Designing a Minibinder for a Methanolobus Pyrimidine Dimer DNA Glycosylase

The target is pyrimidine dimer DNA glycosylase from Methanolobus.

Target sequence: MRMWDVDPELLCRNHLLGEHLEMHMFVGAIRNNKPIAGYLDGGLVDLDRIVERHNELAQEMQKRGYKHKSEISEEDSEMLKQYSDKTEYSGEVDVDRSVRDLLERCDECALRIRATINESKTSKGR

Starting binder sequence: MKELIELFKEKDPNGELLDFFKDQVEFMKLEYESDEEEKEEYIEDLVASFVENFTYDSPYGGVKFTKEEIKLITEAFKELLQ

Folding the sequences together gives this model.
Amino acid sequence: MRMWDVDPELLCRNHLLGEHLEMHMFVGAIRNNKPIAGYLDGGLVDLDRIVERHNELAQEMQKRGYKHKSEISEEDSEMLKQYSDKTEYSGEVDVDRSVRDLLERCDECALRIRATINESKTSKGR
Amino acid sequence: MKELIELFKEKDPNGELLDFFKDQVEFMKLEYESDEEEKEEYIEDLVASFVENFTYDSPYGGVKFTKEEIKLITEAFKELLQ
Repeated sequence: MRMWDVDPELLCRNHLLGEHLEMHMFVGAIRNNKPIAGYLDGGLVDLDRIVERHNELAQEMQKRGYKHKSEISEEDSEMLKQYSDKTEYSGEVDVDRSVRDLLERCDECALRIRATINESKTSKGR
Repeated sequence: MKELIELFKEKDPNGELLDFFKDQVEFMKLEYESDEEEKEEYIEDLVASFVENFTYDSPYGGVKFTKEEIKLITEAFKELLQ
């Protein structure tokens, strides 16, 4: 389970749908009191961003026409806040590491990332 | 199914791999209860995500799957997500 925390537009279908699912799986693990300390300590998830990240991913899924039925309930959002207040772990996702890993592992994500870099560097001032 | 459960226990005796598989199936049943034409594509995405998570993004150690083992995982998702 992993939060990439990159712009959702940079994710291929597989990684977009996968990260969305994995936000729900983190919620489920916390609800069922399953150990997640390894994910927190490893910088694989940011507890304070789970709800917002899920919603960012769901918005991109809807933009692409992918089906989205699942929501994070208000009860689960409150549970996540209480869990975050109690935990001694305060990890953030290293987005630069996420980008490097996506470039190495996935050709489609790599194409999207490189296209974005090239677009931002392109100048039409001539 | 029993073959897959024994495989998961051999690769991860602590049961995290099996728990992760069960949680994915239960979530996908809720998400795709009404079943659409895209179900096979979603199963392919699930299998790819499952393999990536346990090969690279496991905080407890990497797990490697052979082609035959990936085929077992794929058939299990197909059976459970009908």

All structures and outcomes here are computed predictions, and none has been tested by experiment.

The first step combines Glu41→Trp and Asp57→Tyr in the binder. Relative to the parent, the best design so far, the pair is predicted to strongly disfavor complex formation. In the parent, Glu41 forms a salt bridge with target Arg13, and Asp57 with target Arg2 and Arg105. The variant cannot be placed reliably on the target, perhaps because neutral, bulky rings replace both charges. The parent is kept.

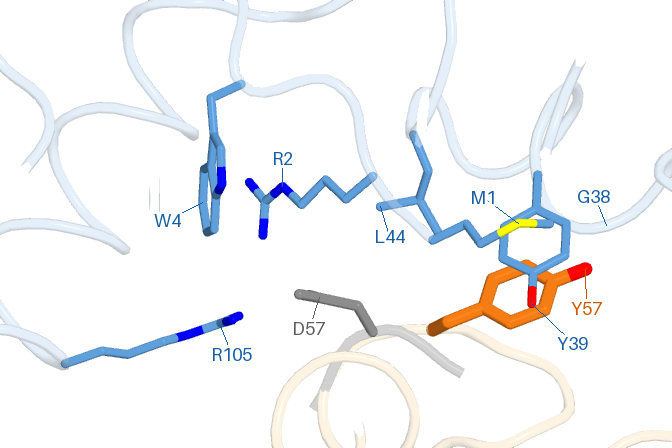
Asp57→Tyr laid onto the parent's pose near target Arg2 and Arg105, with the old side chain gray, the new one orange and target residues blue. The close-ups each come from a single predicted structure, whose polar contacts are dashed; the text goes by what most predictions agree on, which may be fewer bonds.

The variant with Glu31→Pro and Asp57→Asn is expected to bind far more weakly than the parent. Glu31 hydrogen bonds to the backbone of target Lys69 and Ser70; proline cannot do the same and tends to distort helices. Asparagine keeps the shape of Asp57 but lacks its charge. No dependable complex emerges, and either mutation could be responsible.

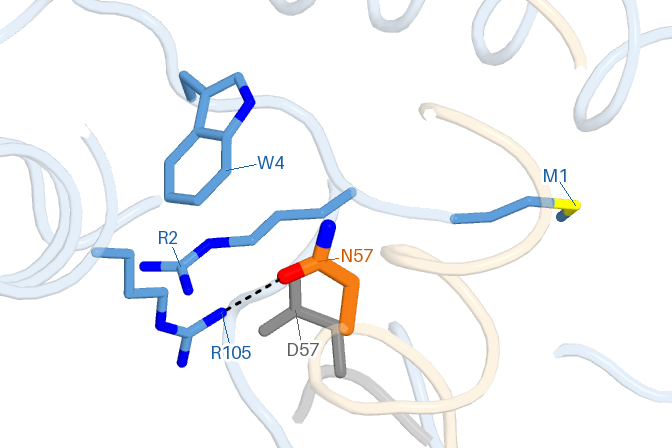
Asp57→Asn with target Met1, Arg2, Trp4 and Arg105.

Asn53→Ser is predicted to help binding. Like asparagine, serine in this third-helix position hydrogen bonds to target Glu22 and the backbone of target Met1. Binder Asp57 gains a backbone hydrogen bond to Met1, although binder Gln24 and Ser49 lose contacts. The shorter side chain may let the following loop settle closer to the target. This variant becomes the parent.

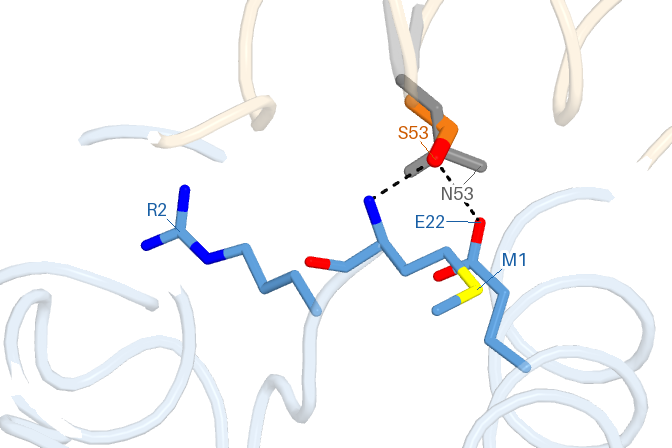
Asn53→Ser with target Met1, Arg2 and Glu22.

Bearing Ser34→Asp and Tyr42→Asn, the binder is expected to bind with about unchanged strength. Asp34 forms a salt bridge with target Lys69, which serine only grazes. Position 42 trades packing against target Leu17 for a hydrogen bond to target Arg13, while binder Glu41 loses its hold on that arginine. Gains and losses may cancel, and the parent stays.

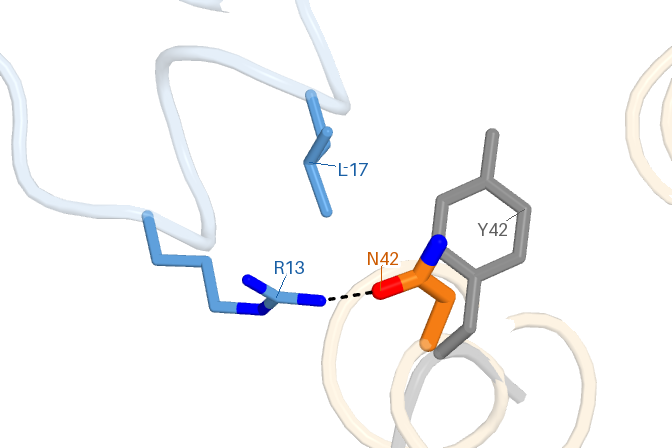
Tyr42→Asn with target Arg13 and Leu17.

The predicted effect of Phe20→Leu with Ser34→Asp is positive. Leu20, in the second helix, still lies against target Met1 but no longer against Met25, and Asp34 this time only brushes target Lys69. Elsewhere, binder Leu30 gains a backbone hydrogen bond to Lys69, and Glu31 and Tyr42 pack against target Ser70 and Arg13, respectively. A small shift in fit may explain the gain, which cannot be assigned to either mutation. Both are carried forward.

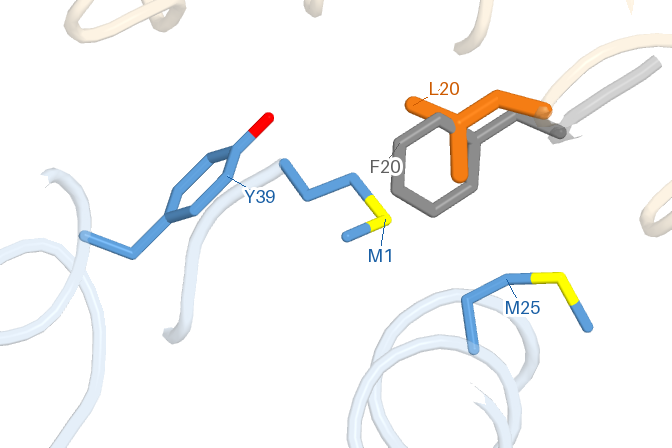
Phe20→Leu with target Met1, Met25 and Tyr39.

Val47→Thr with Tyr56→Lys probably makes no real difference to predicted affinity. Position 47 has no lasting contact with the target in either form. Lys56 rests against target Arg105 as tyrosine does, despite their like charges, and new contacts from binder Asp23 and Tyr42 may offset any repulsion. Neither mutation is kept.

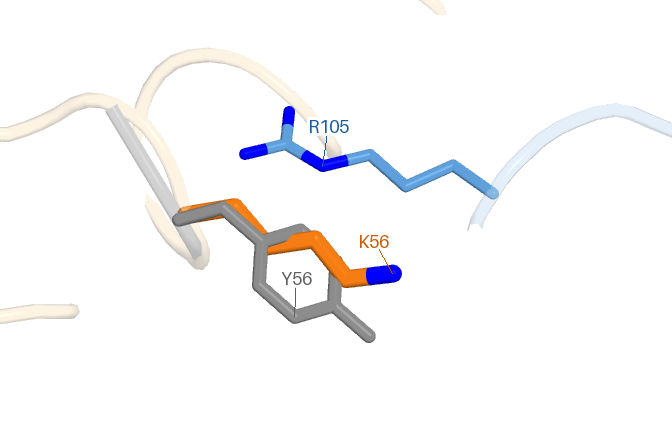
Tyr56→Lys with target Arg105.

Relative to the parent, Glu41→Asp seems to leave predicted complex formation unaffected. The shorter acid scarcely reaches target Arg13, giving up glutamate's packing and salt bridge. That bridge appears dispensable, possibly because binder Asp45 also pairs with Arg13. The parent stands.

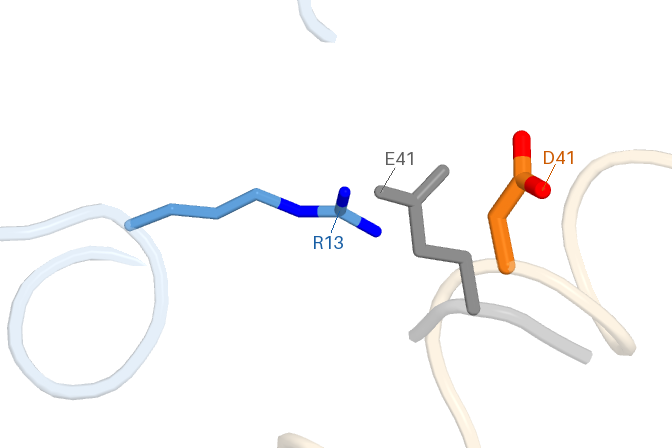
Glu41→Asp with target Arg13.

The variant with Gln24→Met and Pro59→Val is predicted to bind more weakly than the parent. Met24 keeps contact with target Leu21 and adds Met25. In the binder's loop, however, Pro59 lies against target Gly38, Tyr39 and Leu44, whereas valine retains only Gly38. Losing proline's fit and rigidity is a plausible cause, though contacts from binder Phe27, Leu30 and Leu46 also disappear. The pair is dropped.

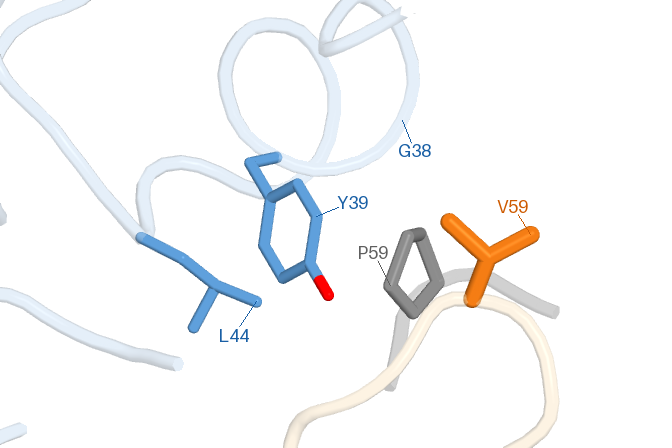
Pro59→Val with target Gly38, Tyr39 and Leu44.

Asp34→Ser together with Glu38→Leu is predicted to hurt binding. The old residues lie at the edge of the interface, Asp34 near target Lys69 and Glu38 near target Gly65 and Lys67, and neither replacement keeps a stable contact. Binder Leu30 also loses its hydrogen bond to Lys69. Such light contacts explain little, but removing acids near lysines may weaken electrostatic attraction. The parent is retained.

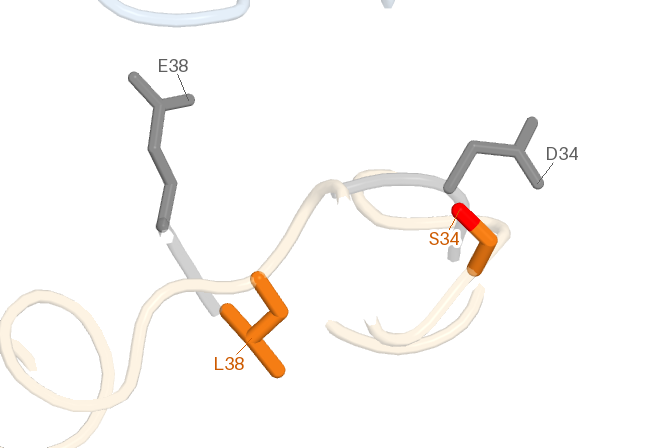
Glu38→Leu and Asp34→Ser, with the old binder laid onto the new pose and no target residue close enough to be drawn.

Bearing Asp35→Trp and Tyr56→Ala, the binder is expected to bind less strongly. Tryptophan replaces a salt bridge to target Lys67 with packing alone, alanine is too short to cover target Arg105, and binder Glu52 stops packing against target His15. New polar contacts from binder Asp34 and Glu38 apparently do not compensate. The two mutations cannot be judged separately, and both are discarded.

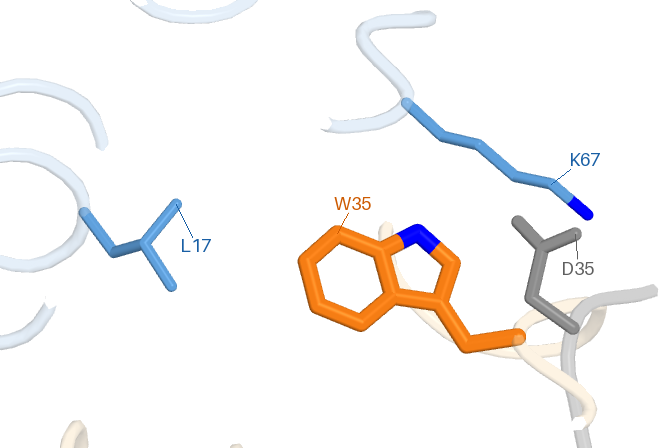
Asp35→Trp with target Leu17 and Lys67.

The predicted effect of Ser53→Arg is roughly neutral. Arginine gives up serine's hydrogen bonds but packs against target Met1, Trp4 and Glu22 and forms a salt bridge with Glu22. Meanwhile, binder Asp57 loses its backbone bond to Met1 and comes near the like-charged target Asp101. The new bridge may just pay for these costs. Serine stays.

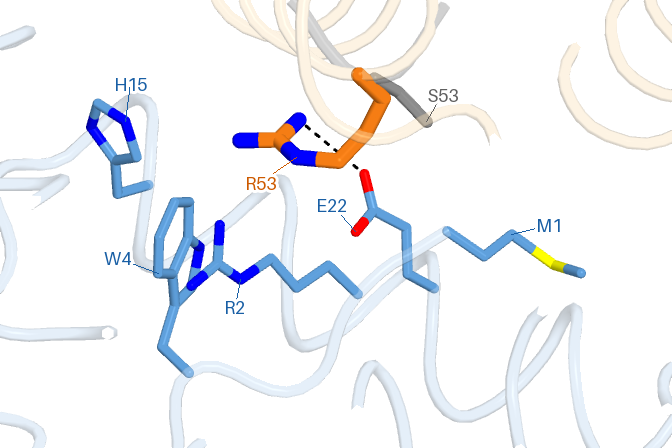
Ser53→Arg with target Met1, Trp4 and Glu22.

Tyr42→Trp probably brings no real change in predicted affinity. Tyrosine packs against target Arg13 and Leu17, whereas the larger ring finds no consistent partner. Binder Leu30 and Leu46 lose contacts too, while Gln24 regains target Met25. The contacts do not explain the tolerance, but packing at position 42 appears optional. The parent is unchanged.

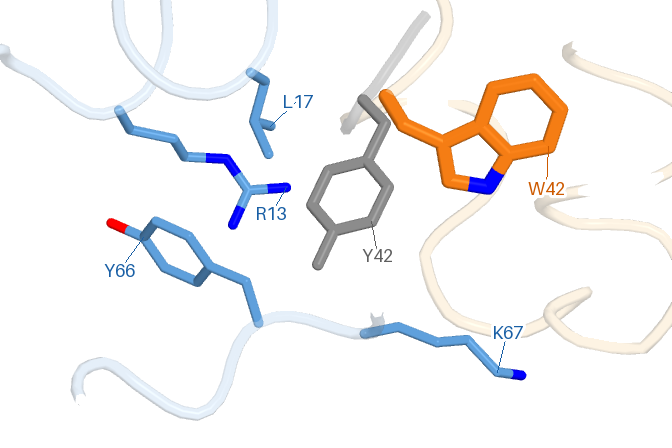
Tyr42→Trp with target Arg13, Leu17, Tyr66 and Lys67.

Relative to the parent, Tyr42→Lys is predicted to disfavor complex formation. Lysine preserves the packing against target Arg13 and Leu17 but puts a positive charge beside the arginine. Since uncharged tryptophan is tolerated, as is asparagine in a double mutant, repulsion is the likeliest explanation. Tyrosine is kept.

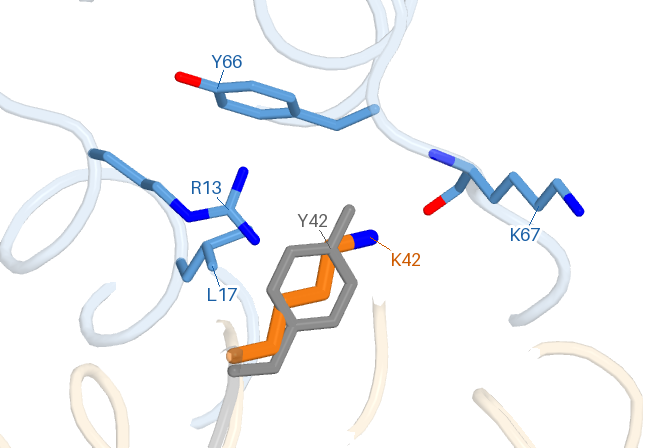
Tyr42→Lys with target Arg13, Leu17, Tyr66 and Lys67.

The variant with Lys39→Leu and Ser49→Thr is predicted to bind more strongly than the parent. Ser49 only skims target Asn14, Gly18 and Glu22, while threonine, with its extra methyl group, packs against Gly18 and Glu22. Binder Leu20 and Gln24 also pack on target Met25, and Glu41 exchanges its salt bridge to target Arg13 for a backbone hydrogen bond. Filling the space over glycine is an appealing explanation, but position 39, though it makes no sustained target contact, may contribute indirectly. This variant becomes the parent.

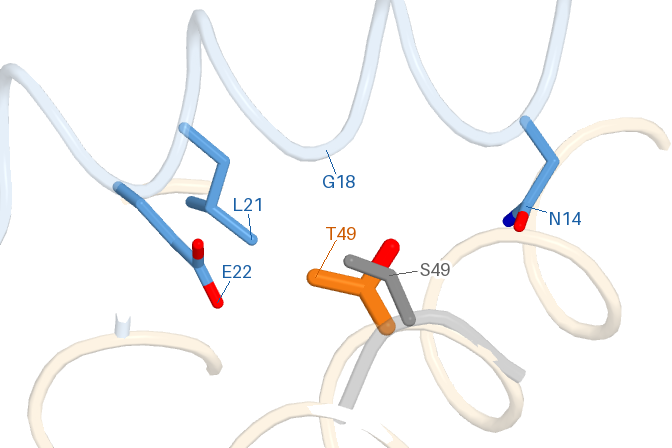
Ser49→Thr with target Asn14, Gly18, Leu21 and Glu22.

Glu41→Gln with Ala48→Lys is predicted to be about neutral for binding. Gln41 loses the backbone hydrogen bond to target Arg13, while Lys48 reaches far enough to pack against target Asn14, which alanine hardly meets. The result again suggests that position 41 is permissive. Neither mutation is adopted.

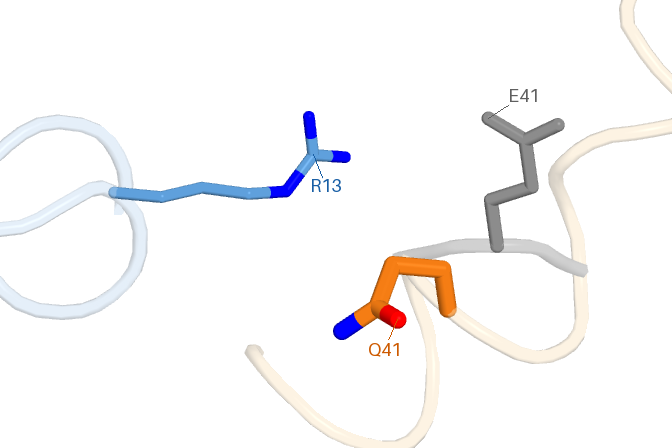
Glu41→Gln with target Arg13.

Bearing Asp57→Ala, the binder is expected to bind less strongly. Aspartate bridges target Arg2 and Arg105 and makes a backbone hydrogen bond to target Met1; alanine keeps only glancing contacts. This single mutation isolates the value of Asp57 and suggests that losing its charge contributed to the outcomes of the first two steps. Aspartate stays.

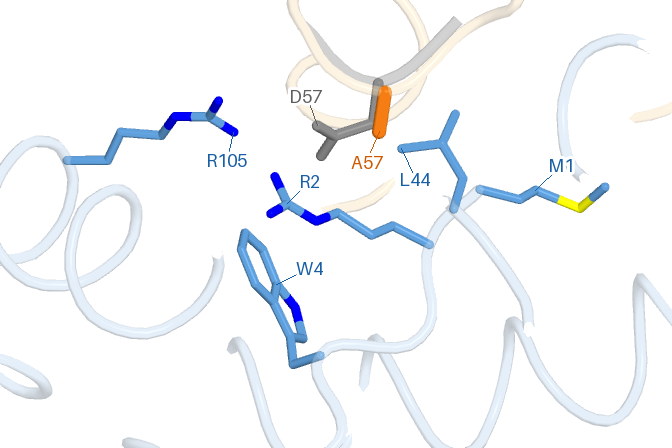
Asp57→Ala with target Met1, Arg2, Trp4, Leu44 and Arg105.

The predicted effect of Pro59→Phe is negative. Despite its size, phenylalanine touches only target Gly38 and loses Tyr39, as valine did. Binder Phe27 and Tyr32 also lose contacts. Proline's compact ring and constrained backbone seem to matter more here than hydrophobic bulk, and the parent is kept.

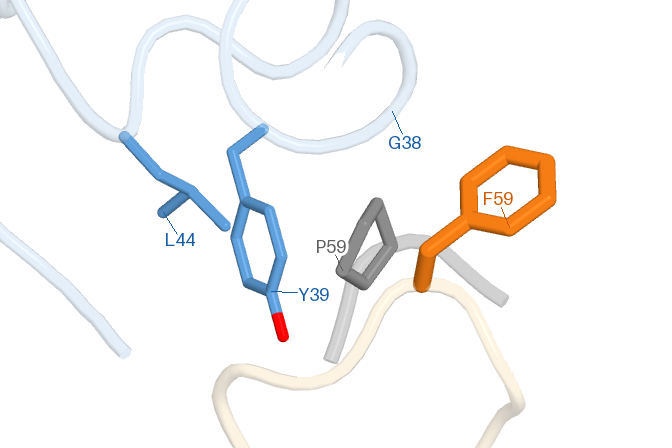
Pro59→Phe with target Gly38, Tyr39 and Leu44.

Glu31→Gln with Asp45→Glu probably causes a large loss in predicted affinity. Gln31 still hydrogen bonds to target Ser70, but loses the bond to the Lys69 backbone and the packing against both. Glu45 keeps the salt bridge to target Arg13 and the packing against Asn14 and Leu17, but loses the backbone hydrogen bond with Asn14. Both sites may demand precise geometry, although the pair cannot show which matters more. Neither mutation is kept.

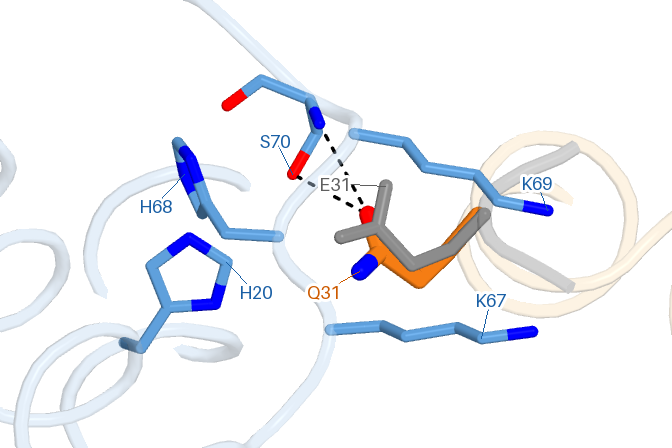
Glu31→Gln with target His20, Lys67, His68, Lys69 and Ser70.

Relative to the parent, Ser53→Leu is predicted to strongly disfavor complex formation. Leucine packs against target Met1, Arg2, Trp4 and Glu22 but loses serine's hydrogen bond to the Met1 backbone, and binder Phe27 and Glu31 lose their packing on target Ser70. Size alone is an unlikely cause, since arginine is tolerated. More probably, leucine covers polar groups without offering them a partner. Serine is retained.

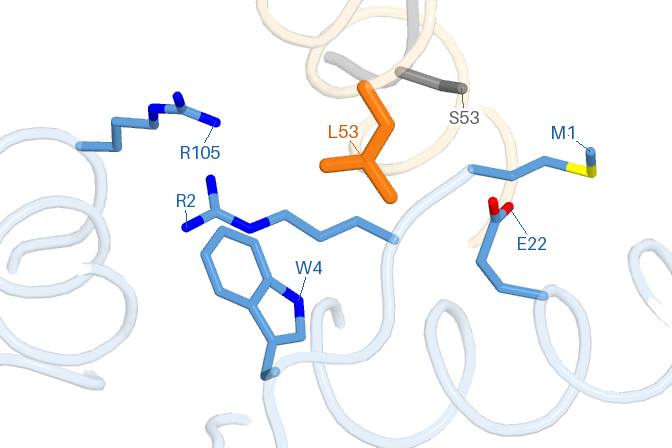
Ser53→Leu with target Met1, Arg2, Trp4, Glu22 and Arg105.

The best design carries Phe20→Leu, Ser34→Asp, Lys39→Leu, Ser49→Thr and Asn53→Ser. It is predicted to bind far better than the starting design, with a confidently modelled interface.

Final binder sequence: MKELIELFKEKDPNGELLDLFKDQVEFMKLEYEDDEEELEEYIEDLVATFVESFTYDSPYGGVKFTKEEIKLITEAFKELLQ

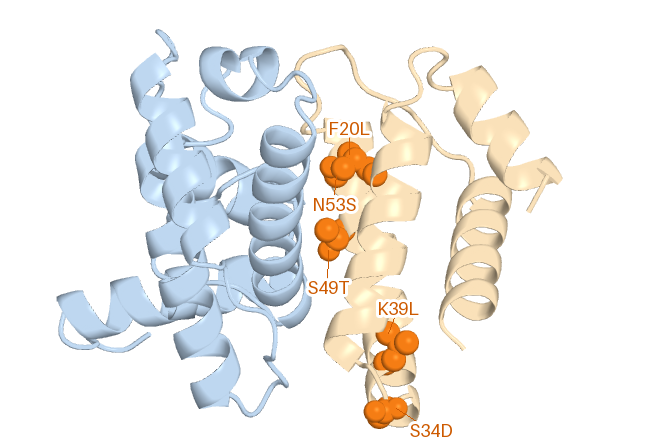
The final complex, with the target pale blue, the binder pale orange and side chains that differ from the start shown as orange spheres.

The predictions favor a binder that meets this target's basic residues with well-placed acids. Binder Asp57, between target Arg2 and Arg105, has the clearest support, and Glu52 also pairs with Arg105. Binder Glu31, at target Lys69 and Ser70, and Asp45, at target Arg13 and Asn14, are best left as they are, though the evidence comes from double mutants. Acids at binder positions 34, 35 and 38 appear to suit the target's lysine-bearing loop.

Close fit is favored over bulk: a small polar serine at binder position 53, threonine at 49 over target Gly18, and proline at 59 against target Gly38 and Tyr39. Binder Leu20, Gln24 and Phe27 cover the hydrophobic patch formed by target Met1, Leu21 and Met25, while position 56 seems to need a side chain long enough to lie along target Arg105. Binder positions 41 and 42 allow more variety. The predictions argue against removing the acid at 57, replacing proline at 59, placing leucine at 53, or putting a positive charge at 42 beside target Arg13.